Redesigning a minibinder for a bis(5'-nucleosyl)-tetraphosphatase

The surface this binder covers is a patchwork of strands, loops and a short stretch of helix, rich in lysines and broken up by tyrosines, prolines and a few aliphatic side chains. It belongs to the asymmetrical bis(5'-nucleosyl)-tetraphosphatase of Chloroflexota, and the binder is a 90-residue protein with three helices. All structures and binding effects here are computational predictions, not experimental measurements.

Target sequence: MKKILKKACGAVIFRRENNQILYLTVLYKSGLDYWGLVKGHVESGETEHETAKREIAEEVGLTNLTFYDGFRIEGKYNPTPNIKKLVVFFLAEAHTAKITLQLSEQVDYRWLPFEDMMKQLKYKQNRKFVRKADAFLKE

Starting binder: MRRRRRRRRRRKRRELERFARESERRLLRLMREEIKNPEEQRRARKKYRKLRKRVREIIRRVGEKSFETLMEEIIDAFEEVYDILGLEDD

Here is the predicted structure of the unmutated complex.
């Protein structure tokens, strides 16, 4: 059977406050309530960056973002026999702490320093993505 | 004929069930292999139980929705769990 490729794009989002890097995490409400990263499905005709920018604006209200060239990380999985899923994350700097949630999908957010992000993100792959982003920013 | 319609509906249900079981088996394997922390495993198993319940509800709708619609709902449910758990596989 031919597999269908589905793609989602988002970003590890951070901001600077004084001498500290703070990362954004959101609490999704979609029946399974978990803290995660902002992403969403690619729509027809969008590039990966266009998708990430649109989803970030829709889900958390951030539009003034600086994307960091050279950071693109992916995850792949096969949720069912006929679907291959690719998730792509960029690294984006926000220039405000103000978040406006899309309440149909998210119910909470936090800005956390790296160590607290590692505690807040309960799943290995989300922690890996933020670890890679943090290493990239501290080079 | 009613017999043909009932037979077709039973065939569709079995196909959806097989598809779901294959998908569940893969997910459970990845959860076992990739999630070592006991607290994380408990939370993942809770999400898995909710997924199973949702999938059963979807399959119960055989005869109410098209096979394609039900298949997409099952796919979406699994995708959501993979996304939340952050699981990867080849």

At the start, the binder's first helix lies against the target loop containing Thr80 and Pro81, while its second reaches target Leu32 and Lys122. The third helix and the tail after it meet target Tyr77 and Pro79 and bring acidic side chains to target Lys6, Lys39, Lys85 and Lys128. Each round alters the working design, meaning the best one so far, and is judged against it.

Round 1 makes Lys47Tyr in the second helix, and the binder's predicted affinity climbs. The lysine rests against target Leu32 and hydrogen bonds to the backbone of both Leu32 and Asp33. The tyrosine gives up the bond to Leu32 but keeps the rest. A flat ring may cover the leucine better than a flexible chain does, and shedding a positive charge may help near so many target lysines. Tyr47 joins the working design.

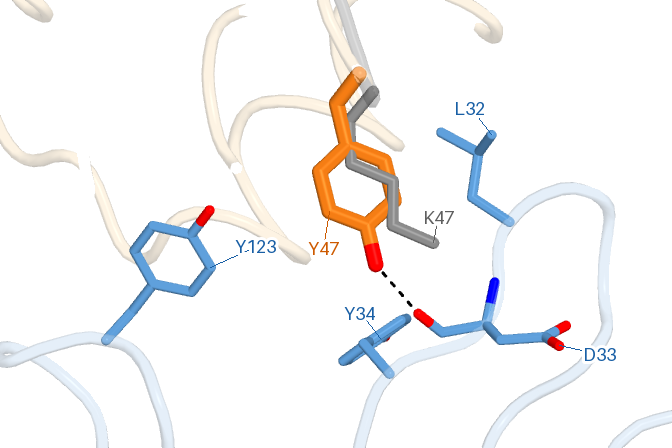
Lys47Tyr beside target Leu32 and Asp33, with the old side chain in gray, the new one in orange and target residues in blue. Each close-up shows one of several predicted models, with close polar atoms joined by dashes; the discussion ignores those that don't recur across predictions.

For Ile84Val+Asp89Gln in round 2, the model expects binding to fall sharply. Binder Ile84, late in the third helix, touches target Leu32 and Tyr34. In the tail, Asp89 pairs its backbone with that of target Lys76, lies against Tyr77 and hydrogen bonds to Asn78. The variant cannot be placed reliably on the target, so its contacts are unknown. Either the shorter hydrophobic side chain or the longer, neutral tail residue could be responsible, and neither is kept.

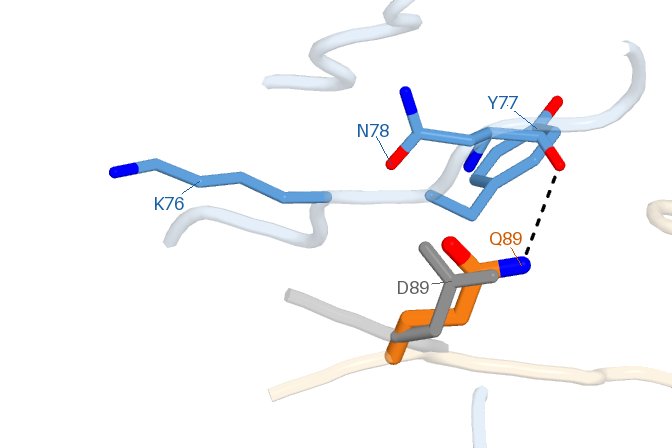
Asp89Gln with target Lys76, Tyr77 and Asn78.

In the Gly86Val variant of round 3, the binder's predicted hold on the target is much weaker. Gly86 sits just past the third helix and only grazes target Tyr123 and Gln125; with valine, no dependable binding arrangement emerges. Glycine allows backbone angles that a branched residue resists, so its role may be to let the tail turn toward the target. The glycine stays.

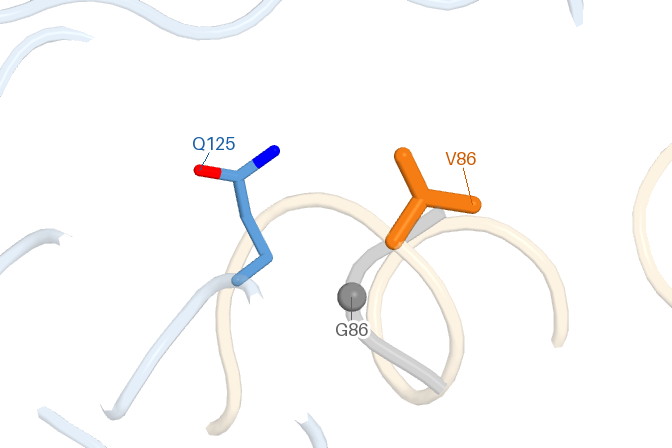
Gly86Val, overlaid on the earlier design's pose, near target Gln125.

Scoring Phe78Met+Leu87Trp in round 4 suggests far poorer binding. Phe78, on the third helix, presses against target Pro79 and Thr80, whereas Leu87 in the tail scarcely reaches target Lys76 and Tyr77. The new complex is too uncertain to read. Aromatic rings stack well on proline, which makes the lost phenylalanine a plausible cause, but the bulky tryptophan could also be to blame. Both changes are dropped.

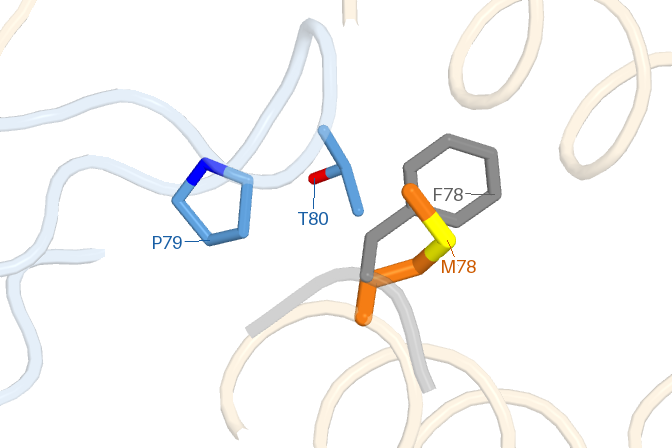
Phe78Met with target Pro79 and Thr80.

Computationally, the binder carrying Met71Trp+Glu79Asn in round 5 compares very unfavorably with the working design. Both positions are on the third helix. Met71 has no lasting contact with the target, but Glu79 lies against target Pro79 and forms salt bridges with Lys6 and Lys85. Asparagine is shorter and neutral, so it cannot supply those charge pairs. That is a likely cost, although the variant has no trustworthy pose and the tryptophan's effect cannot be separated out. The pair is discarded.

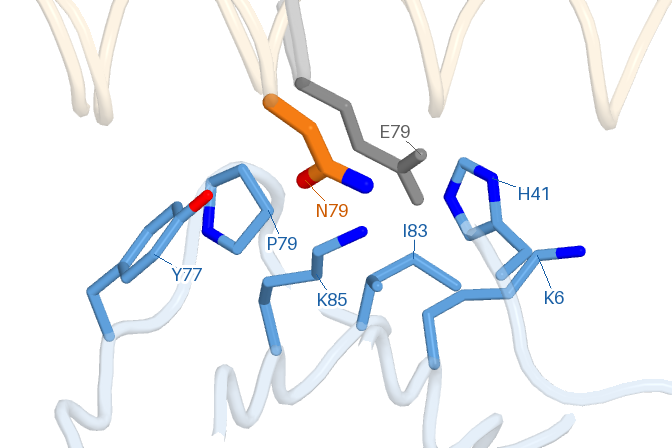
Glu79Asn among target Lys6, Tyr77, Pro79 and Lys85.

Following Leu87Met in round 6, the modelled complex is much less stable. Binder Leu87 only brushes target Lys76 and Tyr77, yet this mild substitution leaves the binder's placement unresolved. The contacts do not explain the result, and leucine is retained. This sensitivity at position 87 is also a reason not to pin round 4 on Phe78Met alone.

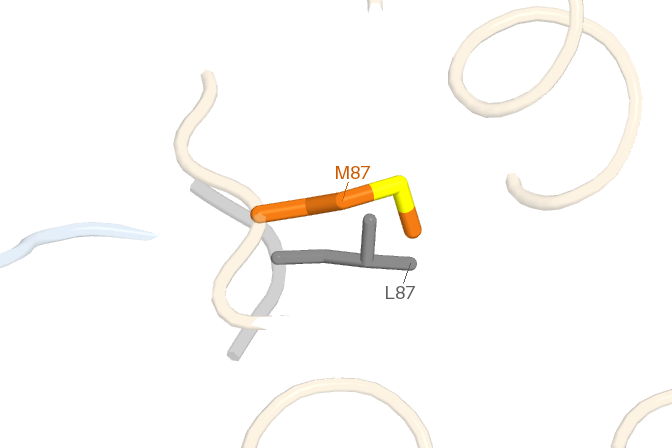
Leu87Met, with no target residue near enough to be drawn.

Where Val81Thr+Asp89Glu is made, in round 7, predicted affinity slips. Neither valine nor threonine at position 81 of the third helix steadily touches the target. Binder Glu89 keeps the aspartate's packing and its bonds to the target backbone, but loses the hydrogen bond to the side chain of target Asn78. Elsewhere, binder Arg43 leaves target Lys122. The extra methylene may misplace the carboxylate, or the polar threonine may unsettle the helix. Neither change is carried forward.

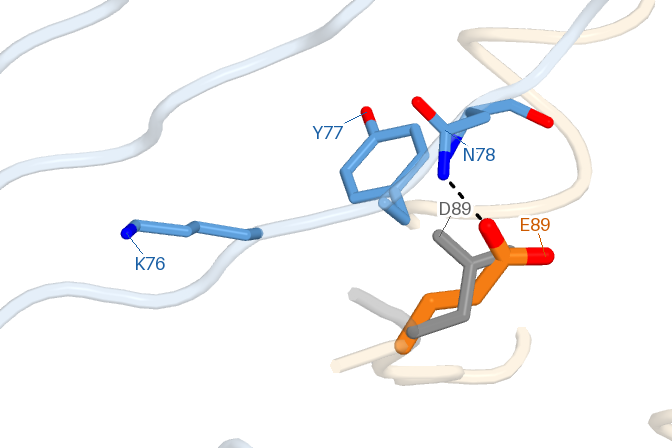
Asp89Glu alongside target Lys76, Tyr77 and Asn78.

For Asp83Gly in round 8, binding is expected to fall steeply. From the third helix, Asp83 makes a salt bridge with target Lys39 and a hydrogen bond with target Tyr77. Glycine has no side chain for either job and also tends to loosen helices. Both effects probably contribute, though the variant yields no reliable complex to inspect. Asp83 remains.

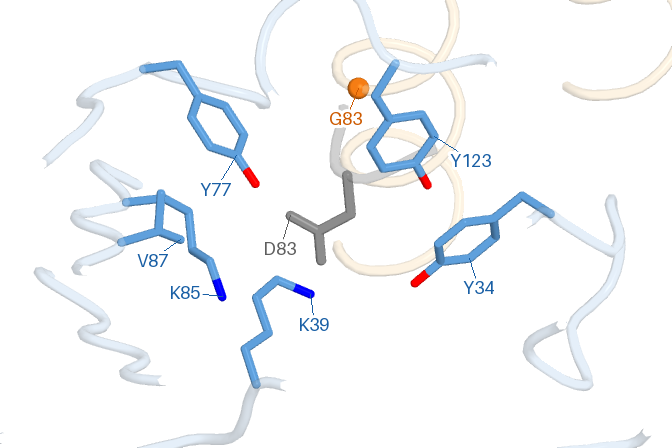
Asp83Gly with target Tyr34, Lys39, Tyr77 and Lys85.

In round 9's Ala44Arg variant, the computed hold on the target is weaker. The alanine, on the second helix, makes glancing contact with target Tyr123, and the arginine finds no consistent partner. A long positive side chain with nothing to pair with may be a liability beside this basic surface. The working design keeps alanine.

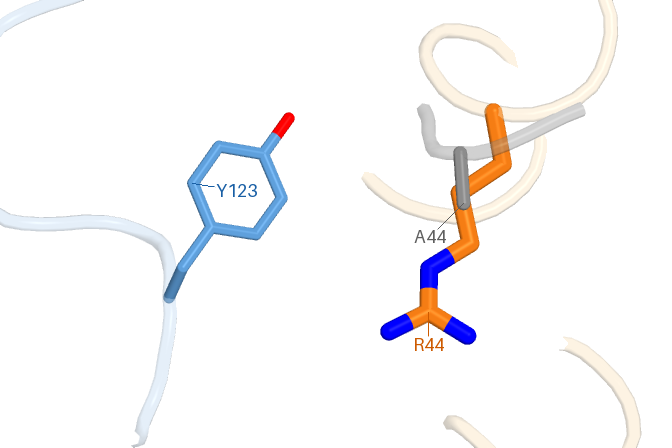
Ala44Arg near target Tyr123.

Scoring Phe78Gln in round 10 points to much poorer predicted binding. This time binder position 78 changes alone, trading the ring that covers target Pro79 and Thr80 for a polar amide, and the model cannot settle on a bound arrangement. The natural inference is that this spot needs a nonpolar surface against the proline. Phenylalanine stays.

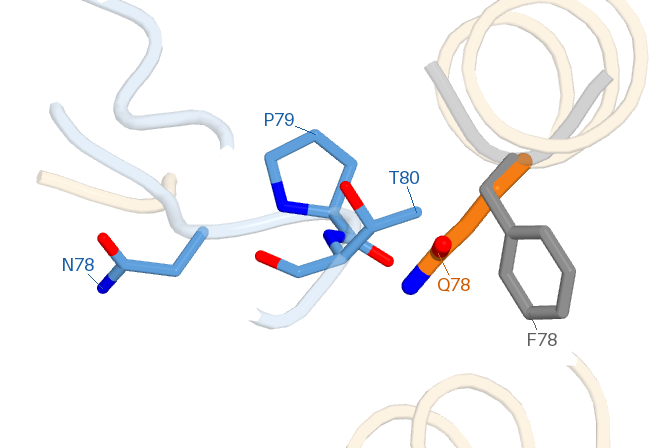
Phe78Gln, overlaid on the earlier design's pose, with target Asn78, Pro79 and Thr80.

Computationally, the binder carrying Glu22Phe in round 11 binds far less well than the working design. Glu22, on the first helix, leans on target Pro81 and has no salt bridge to the target. A ring might seem a good match for that proline, but the variant cannot be positioned with any certainty. Perhaps the site prefers a flexible, polar side chain, although the old contact alone does not account for so large a loss. The change is rejected.

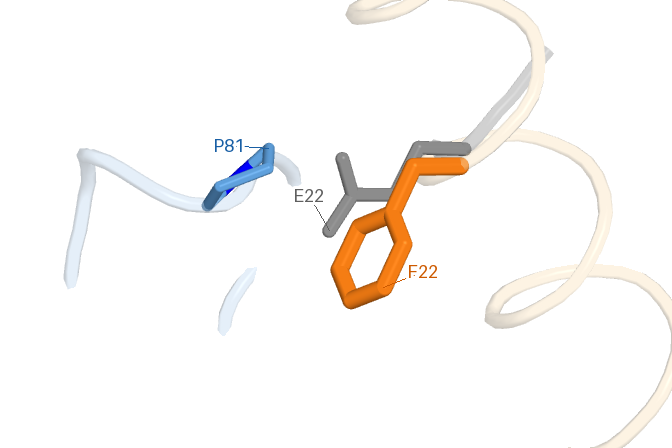
Glu22Phe beside target Pro81.

Following Phe19Ile in round 12, the complex is predicted to be more stable. Phe19, also on the first helix, spreads across target Thr80, Pro81 and Asn82, while isoleucine touches only Thr80. Other contacts shift too: binder Glu79 gains packing against target Tyr77, binder Phe78 loses target Thr80, and binder Asp89 loses its bond to the backbone of target Asn78. The smaller side chain may let the helices settle more comfortably around this loop, even though it touches less of it. Ile19 joins Tyr47 in the working design.

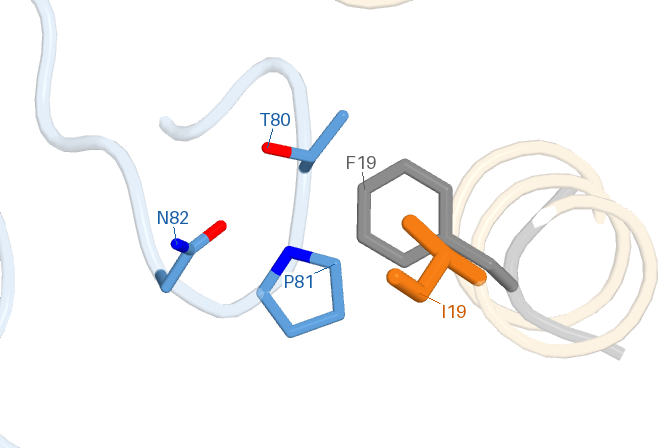
Phe19Ile with target Thr80, Pro81 and Asn82.

Where Ile75Glu is made, in round 13, the modelled affinity drops. Ile75, on the third helix, nestles against target Thr80 and Ile83. Glutamate still touches Ile83 and gains a salt bridge with target Lys6, but loses Thr80, while binder Glu88 picks up contact with target Gly75. Binder Asp76 and Glu79 already pair with that lysine, so another acid probably adds too little to repay the lost hydrophobic packing. Isoleucine is kept.

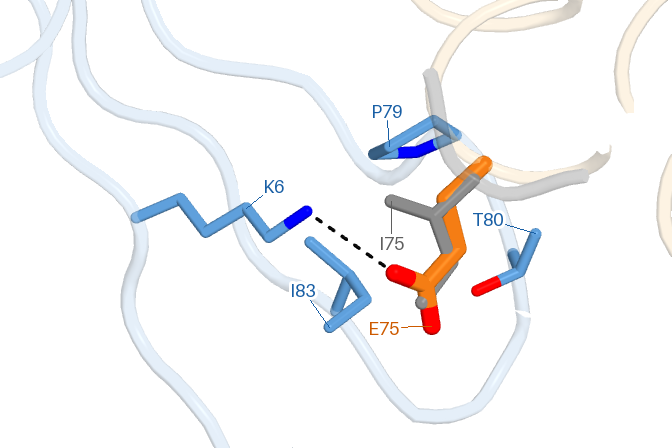
Ile75Glu among target Lys6, Thr80 and Ile83.

For Tyr82Trp in round 14, the model expects binding to fall. Either ring at this third-helix position lies against target Tyr77 and Pro79, so the differences appear nearby. Binder Glu79 loses its packing against target Tyr77, and binder Asp89 bonds to the backbone of target Asn78 instead of its side chain. The larger indole seems to nudge its neighbours out of place. Tyr82 stays.

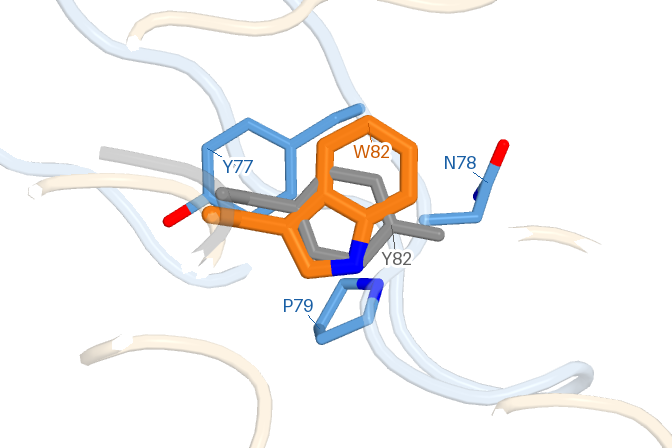
Tyr82Trp with target Tyr77, Asn78 and Pro79.

In the Glu79Trp variant of round 15, the predicted grip on the target is far weaker. Binder Glu79 bridges target Lys6 and Lys85, makes a backbone hydrogen bond to Tyr77 and fits against Tyr77 and Pro79. Tryptophan removes the charge and adds bulk, and no credible pose results. Together with round 5, this suggests that the site needs an acid between the lysines, and the glutamate is retained.

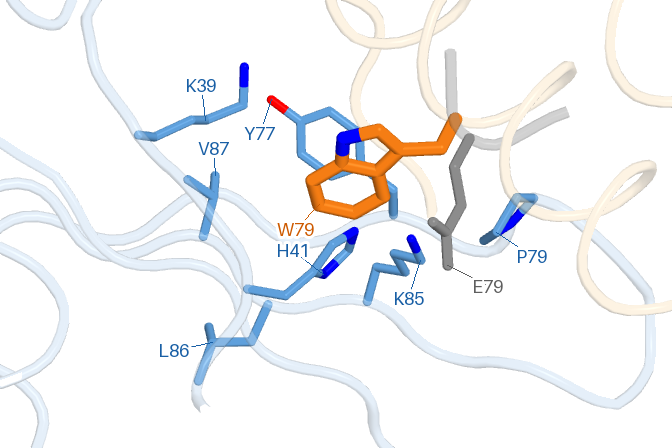
Glu79Trp with target Lys39, Tyr77, Pro79 and Lys85.

Scoring Glu40Asp in round 16 suggests essentially unchanged binding. In the working design, Glu40 on the second helix only skims target Lys122 and Arg127. Aspartate makes a hydrogen bond through its backbone to target Tyr123, with no clear benefit. The length of the acid apparently matters little here, and the working design keeps Glu40.

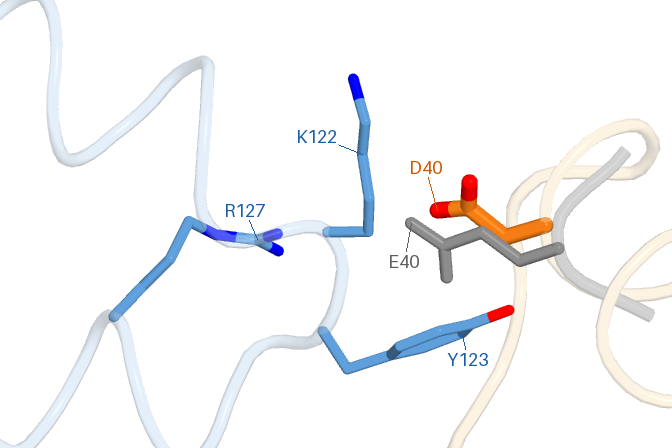
Glu40Asp near target Lys122, Tyr123 and Arg127.

Computationally, the binder carrying Phe78Ile in round 17 binds less well than the working design. Isoleucine still meets target Pro79, as the phenylalanine does, but binder Tyr47 loses its hydrogen bond to the backbone of target Asp33. The penalty is milder than that of glutamine in the earlier design, which fits the idea that nonpolar character helps and a broad ring helps more. Phe78 remains.

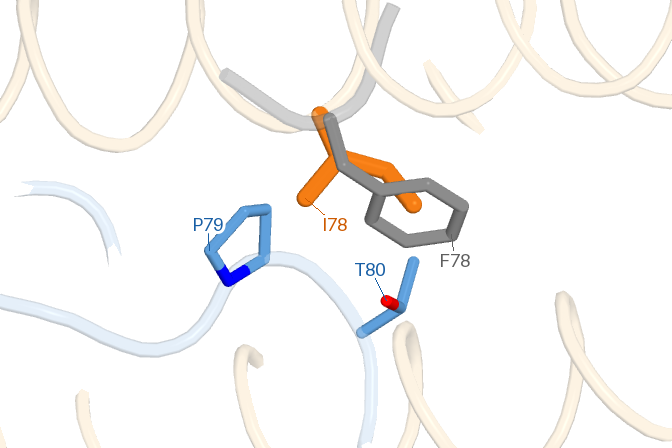
Phe78Ile beside target Pro79 and Thr80.

Following Glu22Arg in round 18, the modelled complex is about equally stable. Arginine rests on target Pro81 just as glutamate does, despite the opposite charge. Set beside round 11, this suggests that a flexible chain with a polar tip matters more here than the sign of its charge. With nothing gained, Glu22 stays.

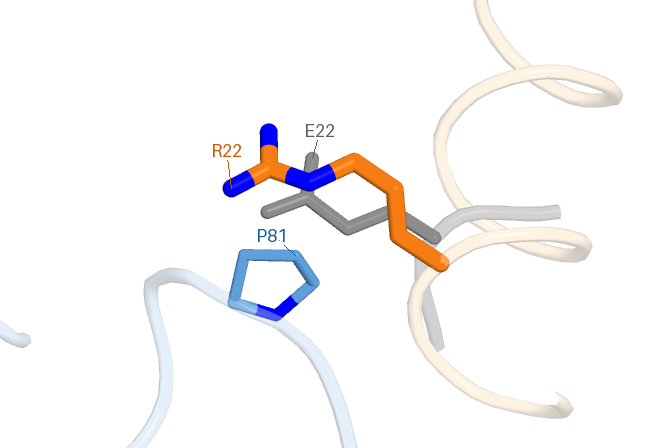
Glu22Arg beside target Pro81.

Where Glu40Gln+Arg43Glu is made, in round 19, predicted affinity climbs. Beforehand, binder Glu40 hardly engages the target, and Arg43, a helical turn away, rests against target Tyr123. Now Gln40 hydrogen bonds to the backbone of target Lys122 and lies against Tyr123, while Glu43 forms a salt bridge with that lysine and a hydrogen bond with that tyrosine. Binder Ile35 also comes to rest on target Tyr123. Replacing a positive charge with a negative one beside a lysine makes chemical sense, but neither change is tested alone, so the credit belongs to the pair. Both are kept.

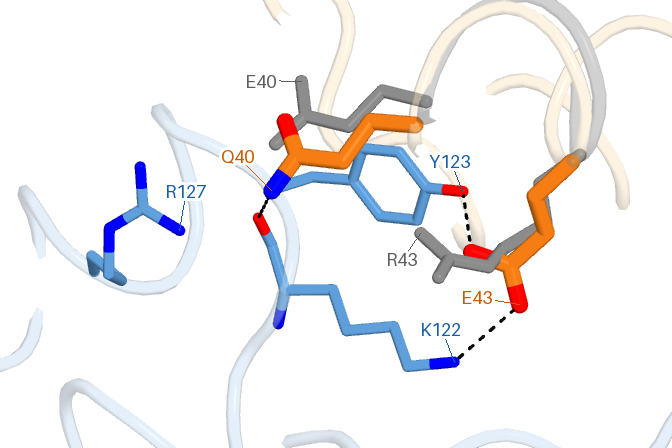
Glu40Gln+Arg43Glu with target Lys122, Tyr123 and Arg127.

The best design overall carries Phe19Ile+Glu40Gln+Arg43Glu+Lys47Tyr. It is predicted to bind far better than the starting binder, and its interface is modelled with confidence.

Final binder: MRRRRRRRRRRKRRELERIARESERRLLRLMREEIKNPEQQREARKYYRKLRKRVREIIRRVGEKSFETLMEEIIDAFEEVYDILGLEDD

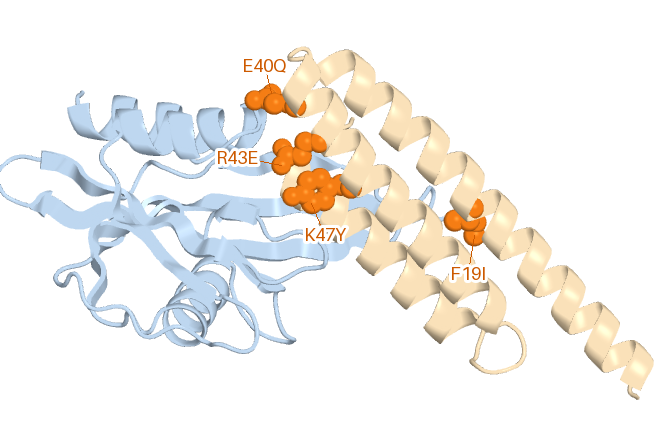
The whole final complex, with the target in pale blue, the binder in pale orange and the side chains that differ from the start as orange spheres.

For this target, the predictions favor a third helix that pairs acids with lysines and sets nonpolar surfaces beside them. Binder Glu79 serves target Lys6 and Lys85, and binder Asp83 serves target Lys39 and Tyr77. Binder Phe78 and Tyr82 cover target Pro79 with their rings, and binder Ile75 offers an aliphatic surface to target Thr80 and Ile83. The tail is best left with Gly86 and Leu87, little as they touch. Binder Ile84 and Asp89 also look worth keeping, though they are changed only in pairs.

Around that core, the predictions favor a compact hydrophobic residue at binder position 19, a flexible polar one at 22, tyrosine at 47 against target Leu32, and glutamine with glutamate at 40 and 43, facing target Lys122 and Tyr123. They argue against removing the central acids, putting polar groups at binder positions 75 or 78, enlarging the ring at 82, and placing phenylalanine at 22 or arginine at 44.